Student: The target is putative actin-depolymerizing factor 11 from flowering plants: MVLHDDCKLTFLELKERRTFRSIVYKIEDNMQVIVEKHHYKKMHGEREQSYEEFANSLPADECRYAILDIEFVPGERKICFIAWSPSTAKMRKKMIYSSTKDRFKRELDGIQVEFHATDLTDISLDAIRRRIN

The starting design is a 94-residue minibinder: SLLRMIRRLRRRVARYRSRSREVQRILDELLEVVERVERATETEEQQRLVEEGIHVAFKLLDLEQRGELSPADAAILQAVVQALVNISASFFNQ

Structure prediction before any mutation:
Amino acid sequence: MVLHDDCKLTFLELKERRTFRSIVYKIEDNMQVIVEKHHYKKMHGEREQSYEEFANSLPADECRYAILDIEFVPGERKICFIAWSPSTAKMRKKMIYSSTKDRFKRELDGIQVEFHATDLTDISLDAIRRRIN
Amino acid sequence: SLLRMIRRLRRRVARYRSRSREVQRILDELLEVVERVERATETEEQQRLVEEGIHVAFKLLDLEQRGELSPADAAILQAVVQALVNISASFFNQ
């Protein structure tokens, strides 16, 4: 596993400055993990809209990792790690993401909750709230 | 449950016999790893052993990509991959 420098830098910006609400990571064919995209934290009153932007960015048939900064209770933000592994993803890709996950997570200090998701119902706002509670 | 999934995988691999000596050797290696997962008592050790089992399964995926698996060997590989992915996912609640 090789990590593009942006992976940790973007995570730190989310964690320390709260610039981003979410980050989506992809493992490229050369086994390098890259930041594919990120979503800015939006202003007051837009949690559902920000979540939908993130959720819509996850491909239906490809694996990804993601980070989501979520705060249901003021002052109690949680940094969530999501292993996105839809059932229709290619078998080899599912194995690559499964085998790389723990090493990648160790590079991102401060993850508090982890989800494995095969569809969006696994990581709905209600599902996340129940887990964090 | 994690243990139930591990036991199911162990039984599935233990009951299967390949006509390919190379495939059978890889499956024997996988079985040994899965048995160690079943006996492990600590989550971090279980996770490391599951990752080791995934790396063993890649040897079978390499053969499959080269067209060197019989239909029966390919079927066991598919079952193994799905089980390992599911088992790996169960650590999210640990």

How does it sit?

Tutor: Every structure and outcome here is a computational estimate, with nothing measured. On binder helix 3, Ile54, Phe58 and Leu61 gather around target Met95, while Asp62 forms a salt bridge with target Arg92. On binder helix 4, Val81 meets target Met91 and Met95, Val85 meets target Lys94, and Ala89 and Phe92 reach target His116, on a strand.

Student: What does the binder swap Phe92Ala do?

Tutor: It underperforms the start in silico. Phe92 lies against target Ala83, Lys101, Glu114 and His116, and its backbone hydrogen-bonds to target Arg131. With alanine, no reliable binding arrangement emerges, suggesting that this design depends on the ring's packing.

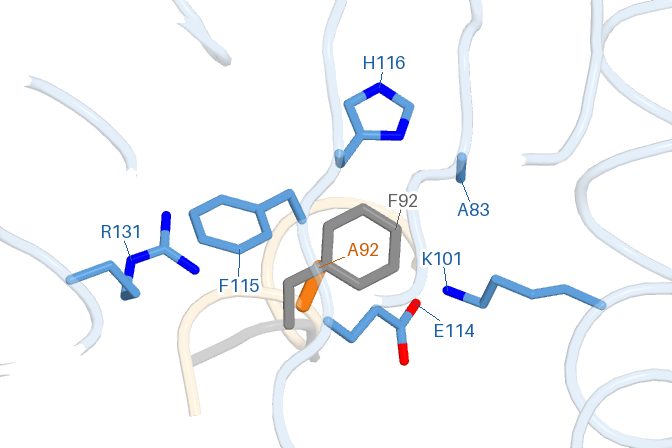
Phe92Ala near target Lys101, Glu114 and His116, with the old side chain gray, the new one orange and target residues blue. The close-ups each come from a single predicted structure, whose polar contacts are dashed; the text follows the consensus of the predictions, so the two can differ.

Student: And Val81Leu+Phe92Trp?

Tutor: That also underperforms in silico, leaving the binder's placement uncertain. Larger side chains might crowd the target's methionines or the patch around its Glu114, but this step cannot separate the two.

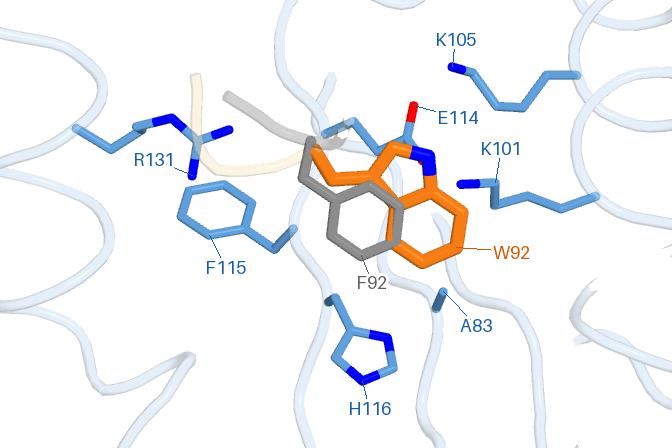
Phe92Trp overlaid on the earlier pose, near target Lys101 and Glu114.

Student: What about Ile54Phe+Ala89Arg+Phe92Ile?

Tutor: The trio underperforms in silico. It alters contacts with target Met95, Ser99 and His116 at once, and no convincing complex results. Any of the swaps could be responsible.

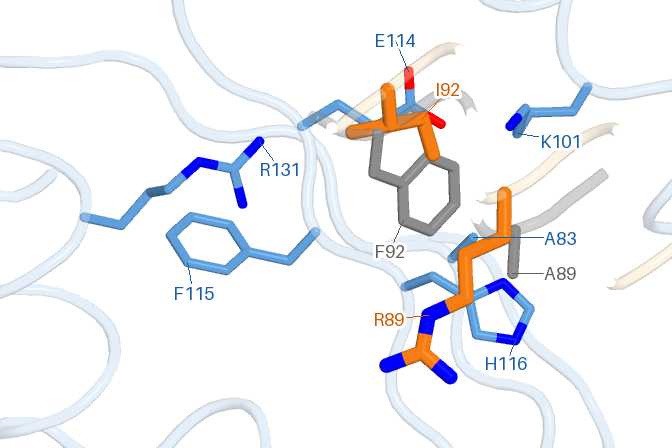
Phe92Ile and Ala89Arg near target Glu114 and His116.

Student: How does Gln82Trp, on helix 4, fare?

Tutor: In silico, it underperforms. Glutamine only grazes target Lys94, and with tryptophan the binder has no dependable placement. Perhaps the bulky ring lacks room.

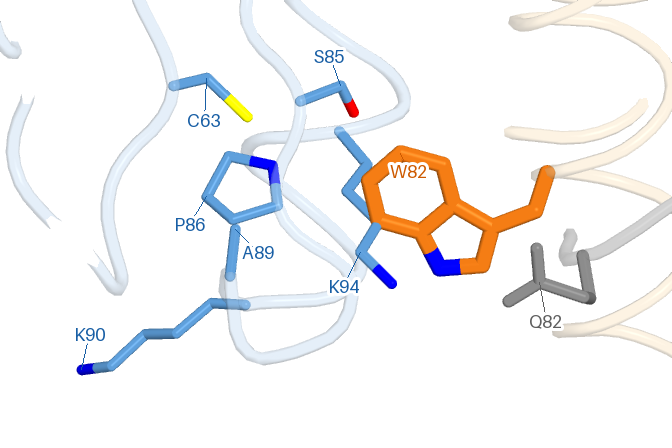
Gln82Trp overlaid on the earlier pose, near target Lys90 and Lys94.

Student: And Gln47Lys, on helix 3?

Tutor: It outperforms the start by a wide margin in silico and becomes the working design. Both side chains merely brush target Asp102, but lysine's positive charge may attract that acid and offset repulsion from binder Glu51. Binder Phe92 also gains contact with target Phe81.

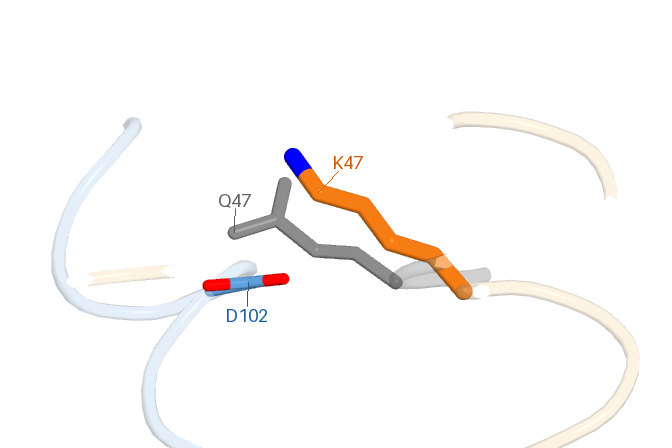
Gln47Lys near target Asp102.

Student: What happens with Ser88Glu, on helix 4?

Tutor: It underperforms the working design in silico. Serine hydrogen-bonds to target Ser98 and Lys101. Glutamate instead makes a salt bridge with that lysine, but brings negative charge close to target Asp102, which probably outweighs the gain.

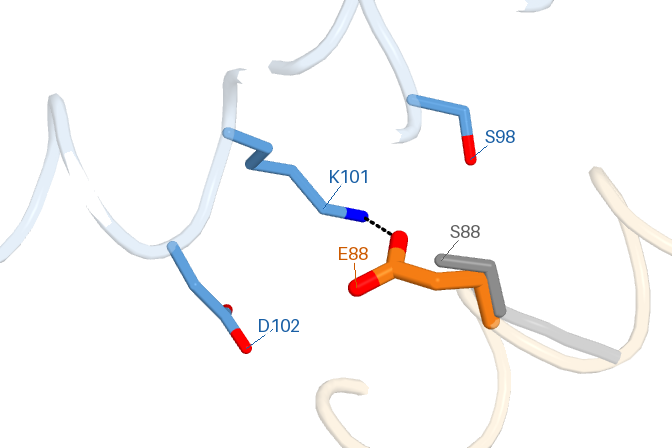
Ser88Glu beside target Ser98, Lys101 and Asp102.

Student: And Glu64His+Phe92Ile?

Tutor: The pair underperforms badly in silico, with no trustworthy fit. Glu64 hardly reaches target Met91, whereas Phe92 now nestles among target Phe81, Lys101, Lys105 and Glu114. Losing the ring seems the likelier cause, though neither swap is isolated.

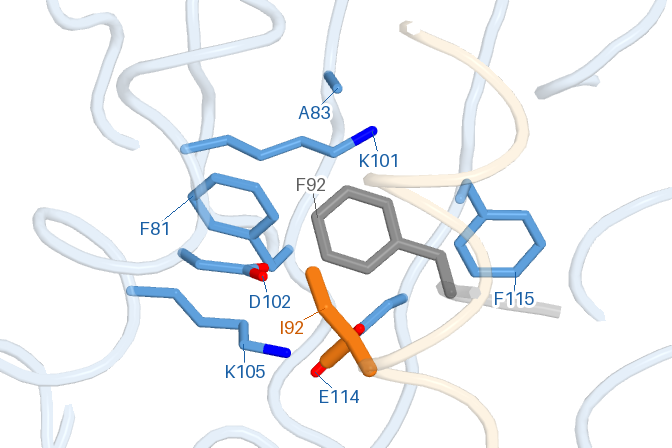
Phe92Ile overlaid on the earlier pose, near target Phe81 and Lys105.

Student: What does Phe58Leu do?

Tutor: It greatly underperforms in silico. Phenylalanine spans Arg92, Met95 and Ile96 on the target helix. Leucine is hydrophobic too, but may cover too little of that surface, and the binder's position becomes uncertain.

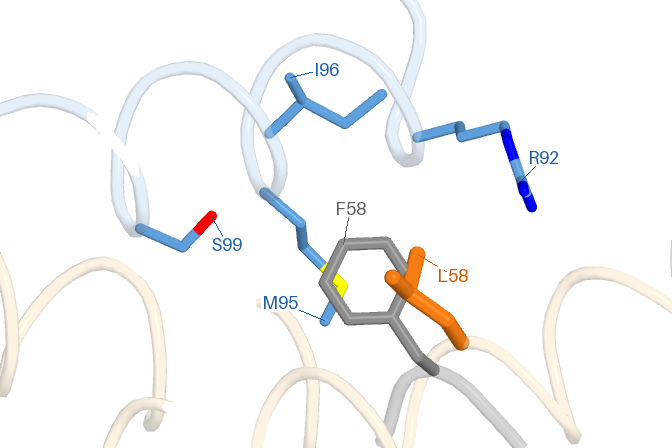
Phe58Leu beside target Arg92, Met95 and Ile96.

Student: How about Val85Leu?

Tutor: This step underperforms heavily in silico. Leucine keeps valine's contact with target Lys94 and adds target Met95, but binder Leu84 loses that methionine and binder Phe92 loses target Phe81. The extra bulk may shift helix 4.

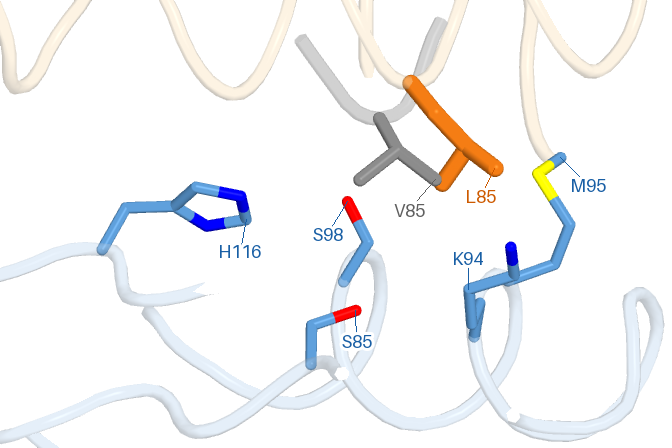
Val85Leu beside target Lys94 and Met95.

Student: And Val85Gln+Phe92Asn+Asn93Thr, all on helix 4?

Tutor: Together they underperform severely in silico, and no clear complex is predicted. Two hydrophobic contact residues turn polar, and the asparagine that hydrogen-bonds to target Arg131 is replaced. Each could contribute.

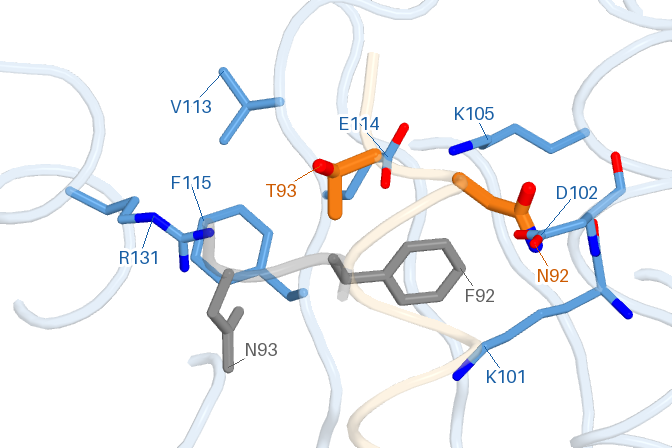
Phe92Asn and Asn93Thr overlaid on the earlier pose, near target Glu114 and Arg131.

Student: What comes of Ile54Leu+Val81Leu?

Tutor: In silico it underperforms by a long way, without a reliable placement. Both original residues touch target Met95. Since the replacements remain hydrophobic, shape probably matters at one or both positions.

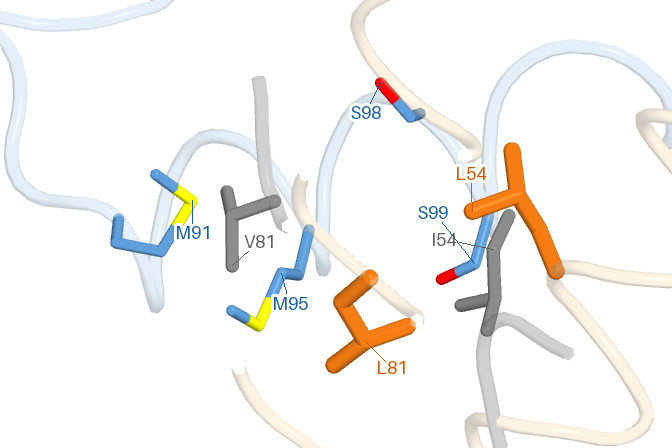
Ile54Leu and Val81Leu near target Met91 and Met95.

Student: And Asn93Tyr?

Tutor: It outperforms the working design in silico and is kept. In place of asparagine's hydrogen bond to target Arg131, tyrosine rests against that arginine and hydrogen-bonds to the backbone of target His116. A long, hydroxyl-tipped aromatic seems suited to doing both.

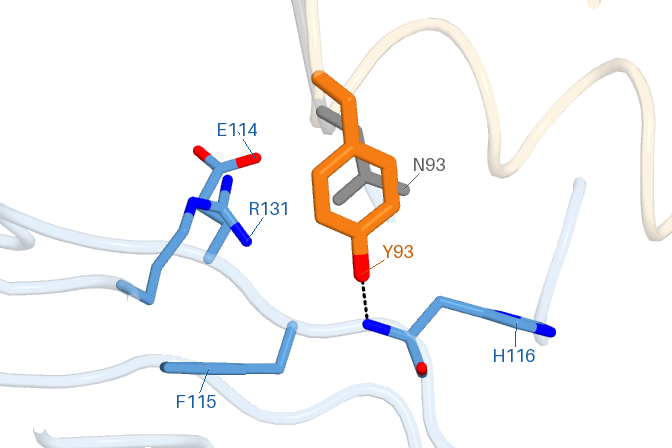
Asn93Tyr beside target His116 and Arg131.

Student: What about Phe58Tyr?

Tutor: It underperforms sharply in silico, and the binder finds no settled position. The added hydroxyl may be crowded or buried without a partner near target Met95 and Ile96. Given the leucine result, this site seems to prefer a plain aromatic ring.

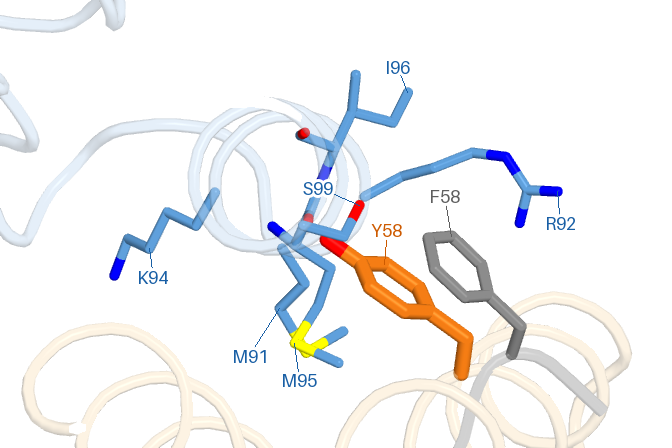
Phe58Tyr overlaid on the earlier pose, near target Arg92, Met95 and Ile96.

Student: How does Val81Gly+Phe92Ala fare?

Tutor: It strongly outperforms in silico, and both swaps join the working design. Glycine gives up most of valine's contact with target Met91 and Met95. Alanine retains only the packing against target Glu114 and the backbone bond to target Arg131. Elsewhere, binder Ile54, Gln82 and Val85 gain target Ser98, Met91 and Met95 respectively, while binder Leu61, Glu64 and Leu77 leave target Met91.

Phe92Ala alone underperforms in the starting design, so context matters. Removing the valine may let the helices settle differently, making the ring dispensable, though binder Lys47 and Tyr93 are now present too.

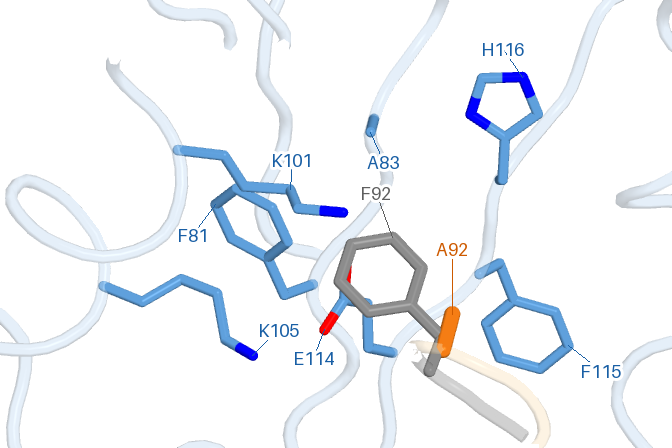
Phe92Ala near target Lys101, Glu114 and His116.

Student: And Ala89Glu?

Tutor: That underperforms by a large margin in silico. Glutamate touches target His116 as alanine does, but binder Ile54 loses target Ser98. A longer side chain here may disturb the binder's seating.

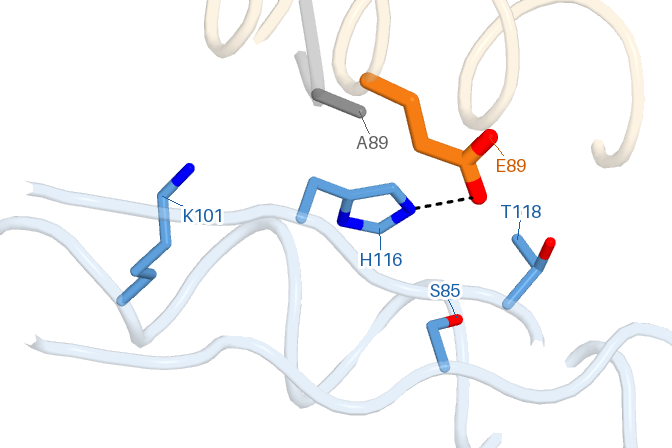
Ala89Glu beside target His116.

Student: What about Glu32Pro+Leu61Ser+Ser88Gln?

Tutor: This step outperforms in silico, so all three carry forward. Ser61 trades leucine's packing against target Arg92 and Met95 for a hydrogen bond to the arginine. Gln88 hydrogen-bonds to target Lys101, which serine by now only skims, and lacks the charge glutamate brings there. Position 32, on binder helix 2, has no lasting target contact either way. No single swap can take the credit.

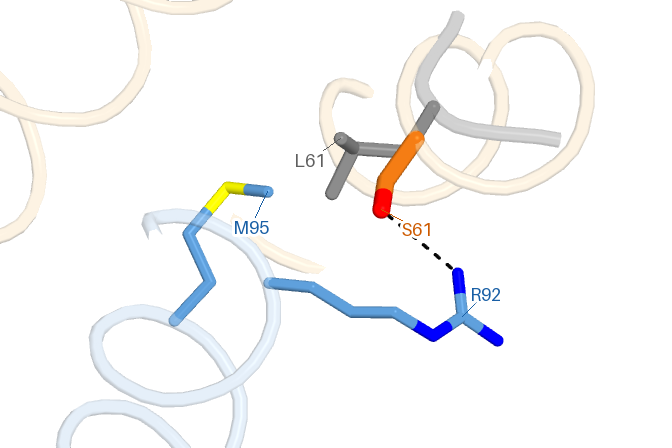
Leu61Ser beside target Arg92 and Met95.

Student: And Glu51Ile, on helix 3?

Tutor: It roughly ties the working design in silico and is not kept. Both residues touch target Ser99. Isoleucine removes the repulsion with target Asp102 but also a salt bridge to target Arg103, so the effects may cancel.

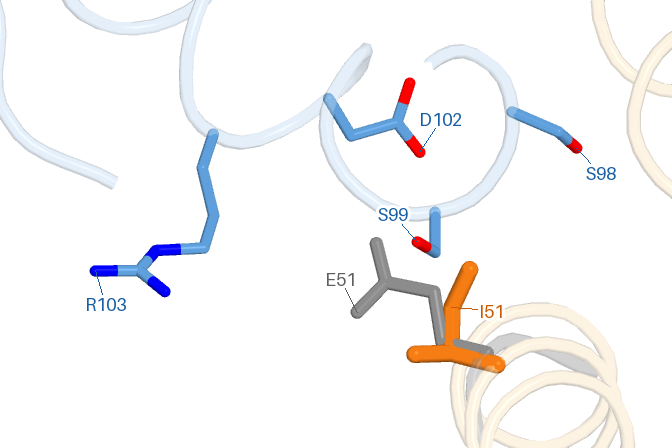
Glu51Ile beside target Ser99, Asp102 and Arg103.

Student: What does Ala89Leu do?

Tutor: It underperforms badly in silico. Contact with target His116 persists, but binder Ile54 loses target Ser98 and binder Gln88 loses its bond to target Lys101. Since uncharged leucine fares like glutamate, size looks like the problem.

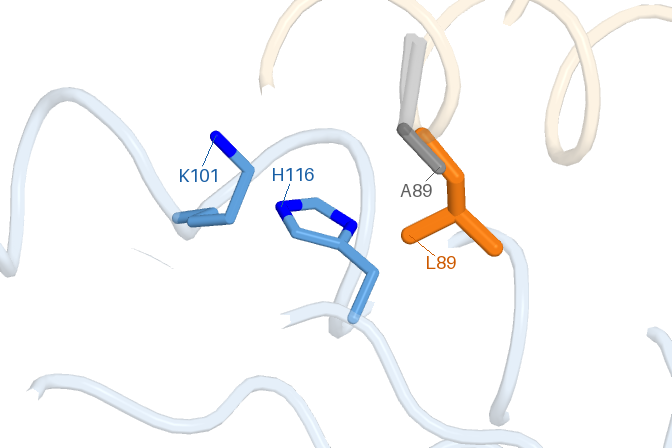
Ala89Leu near target Lys101 and His116.

Student: And His55Thr+Ser61Glu+Ala89Thr?

Tutor: The combination greatly underperforms in silico. Glu61 turns a hydrogen bond with target Arg92 into a salt bridge, and Thr89 adds a hydrogen bond to target His116. However, position 55 on binder helix 3 loses its faint contact with target Ser99 and Arg103, and the same two contacts vanish as with Ala89Leu. That suggests bulk at 89 again, without proving it.

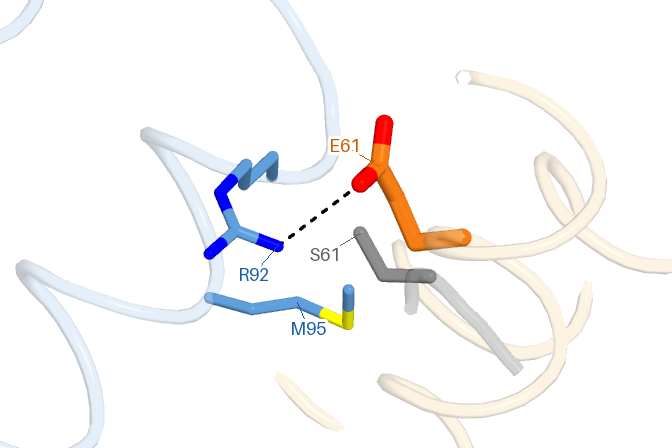
Ser61Glu beside target Arg92 and Met95.

Student: Which design comes out best overall?

Tutor: The one carrying Glu32Pro+Gln47Lys+Leu61Ser+Val81Gly+Ser88Gln+Phe92Ala+Asn93Tyr. It far outperforms the start in silico, and its interface is predicted with confidence.

Its sequence is: SLLRMIRRLRRRVARYRSRSREVQRILDELLPVVERVERATETEEQKRLVEEGIHVAFKLSDLEQRGELSPADAAILQAVGQALVNIQASFAYQ

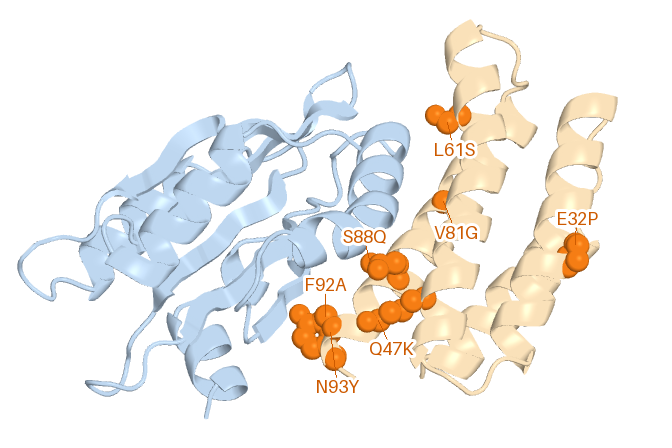
The final complex, with the target pale blue, the binder pale orange and side chains that differ from the start as orange spheres.

Student: So what does this target want from a binder?

Tutor: The predictions favor a closely fitted hydrophobic center around target Met95, made of binder Ile54, Phe58 and Val85. Around it they favor polar partners: binder Ser61 and Asp62 for target Arg92, binder Gln82 for target Lys94, and a neutral hydrogen bonder at binder position 88 for target Lys101. Near target Asp102, they favor a positive charge at binder position 47.

By the target strand, the preference is for alanine at binder position 89 and tyrosine at 93, the latter reaching target His116 and Arg131. Small residues at binder positions 81 and 92 are favored as a pair, whereas every variant that replaces Phe92 without Gly81 underperforms in silico.

The predictions argue against extra bulk at binder positions 82, 85 and 89, an acid at 88, and even close relatives of phenylalanine at 58.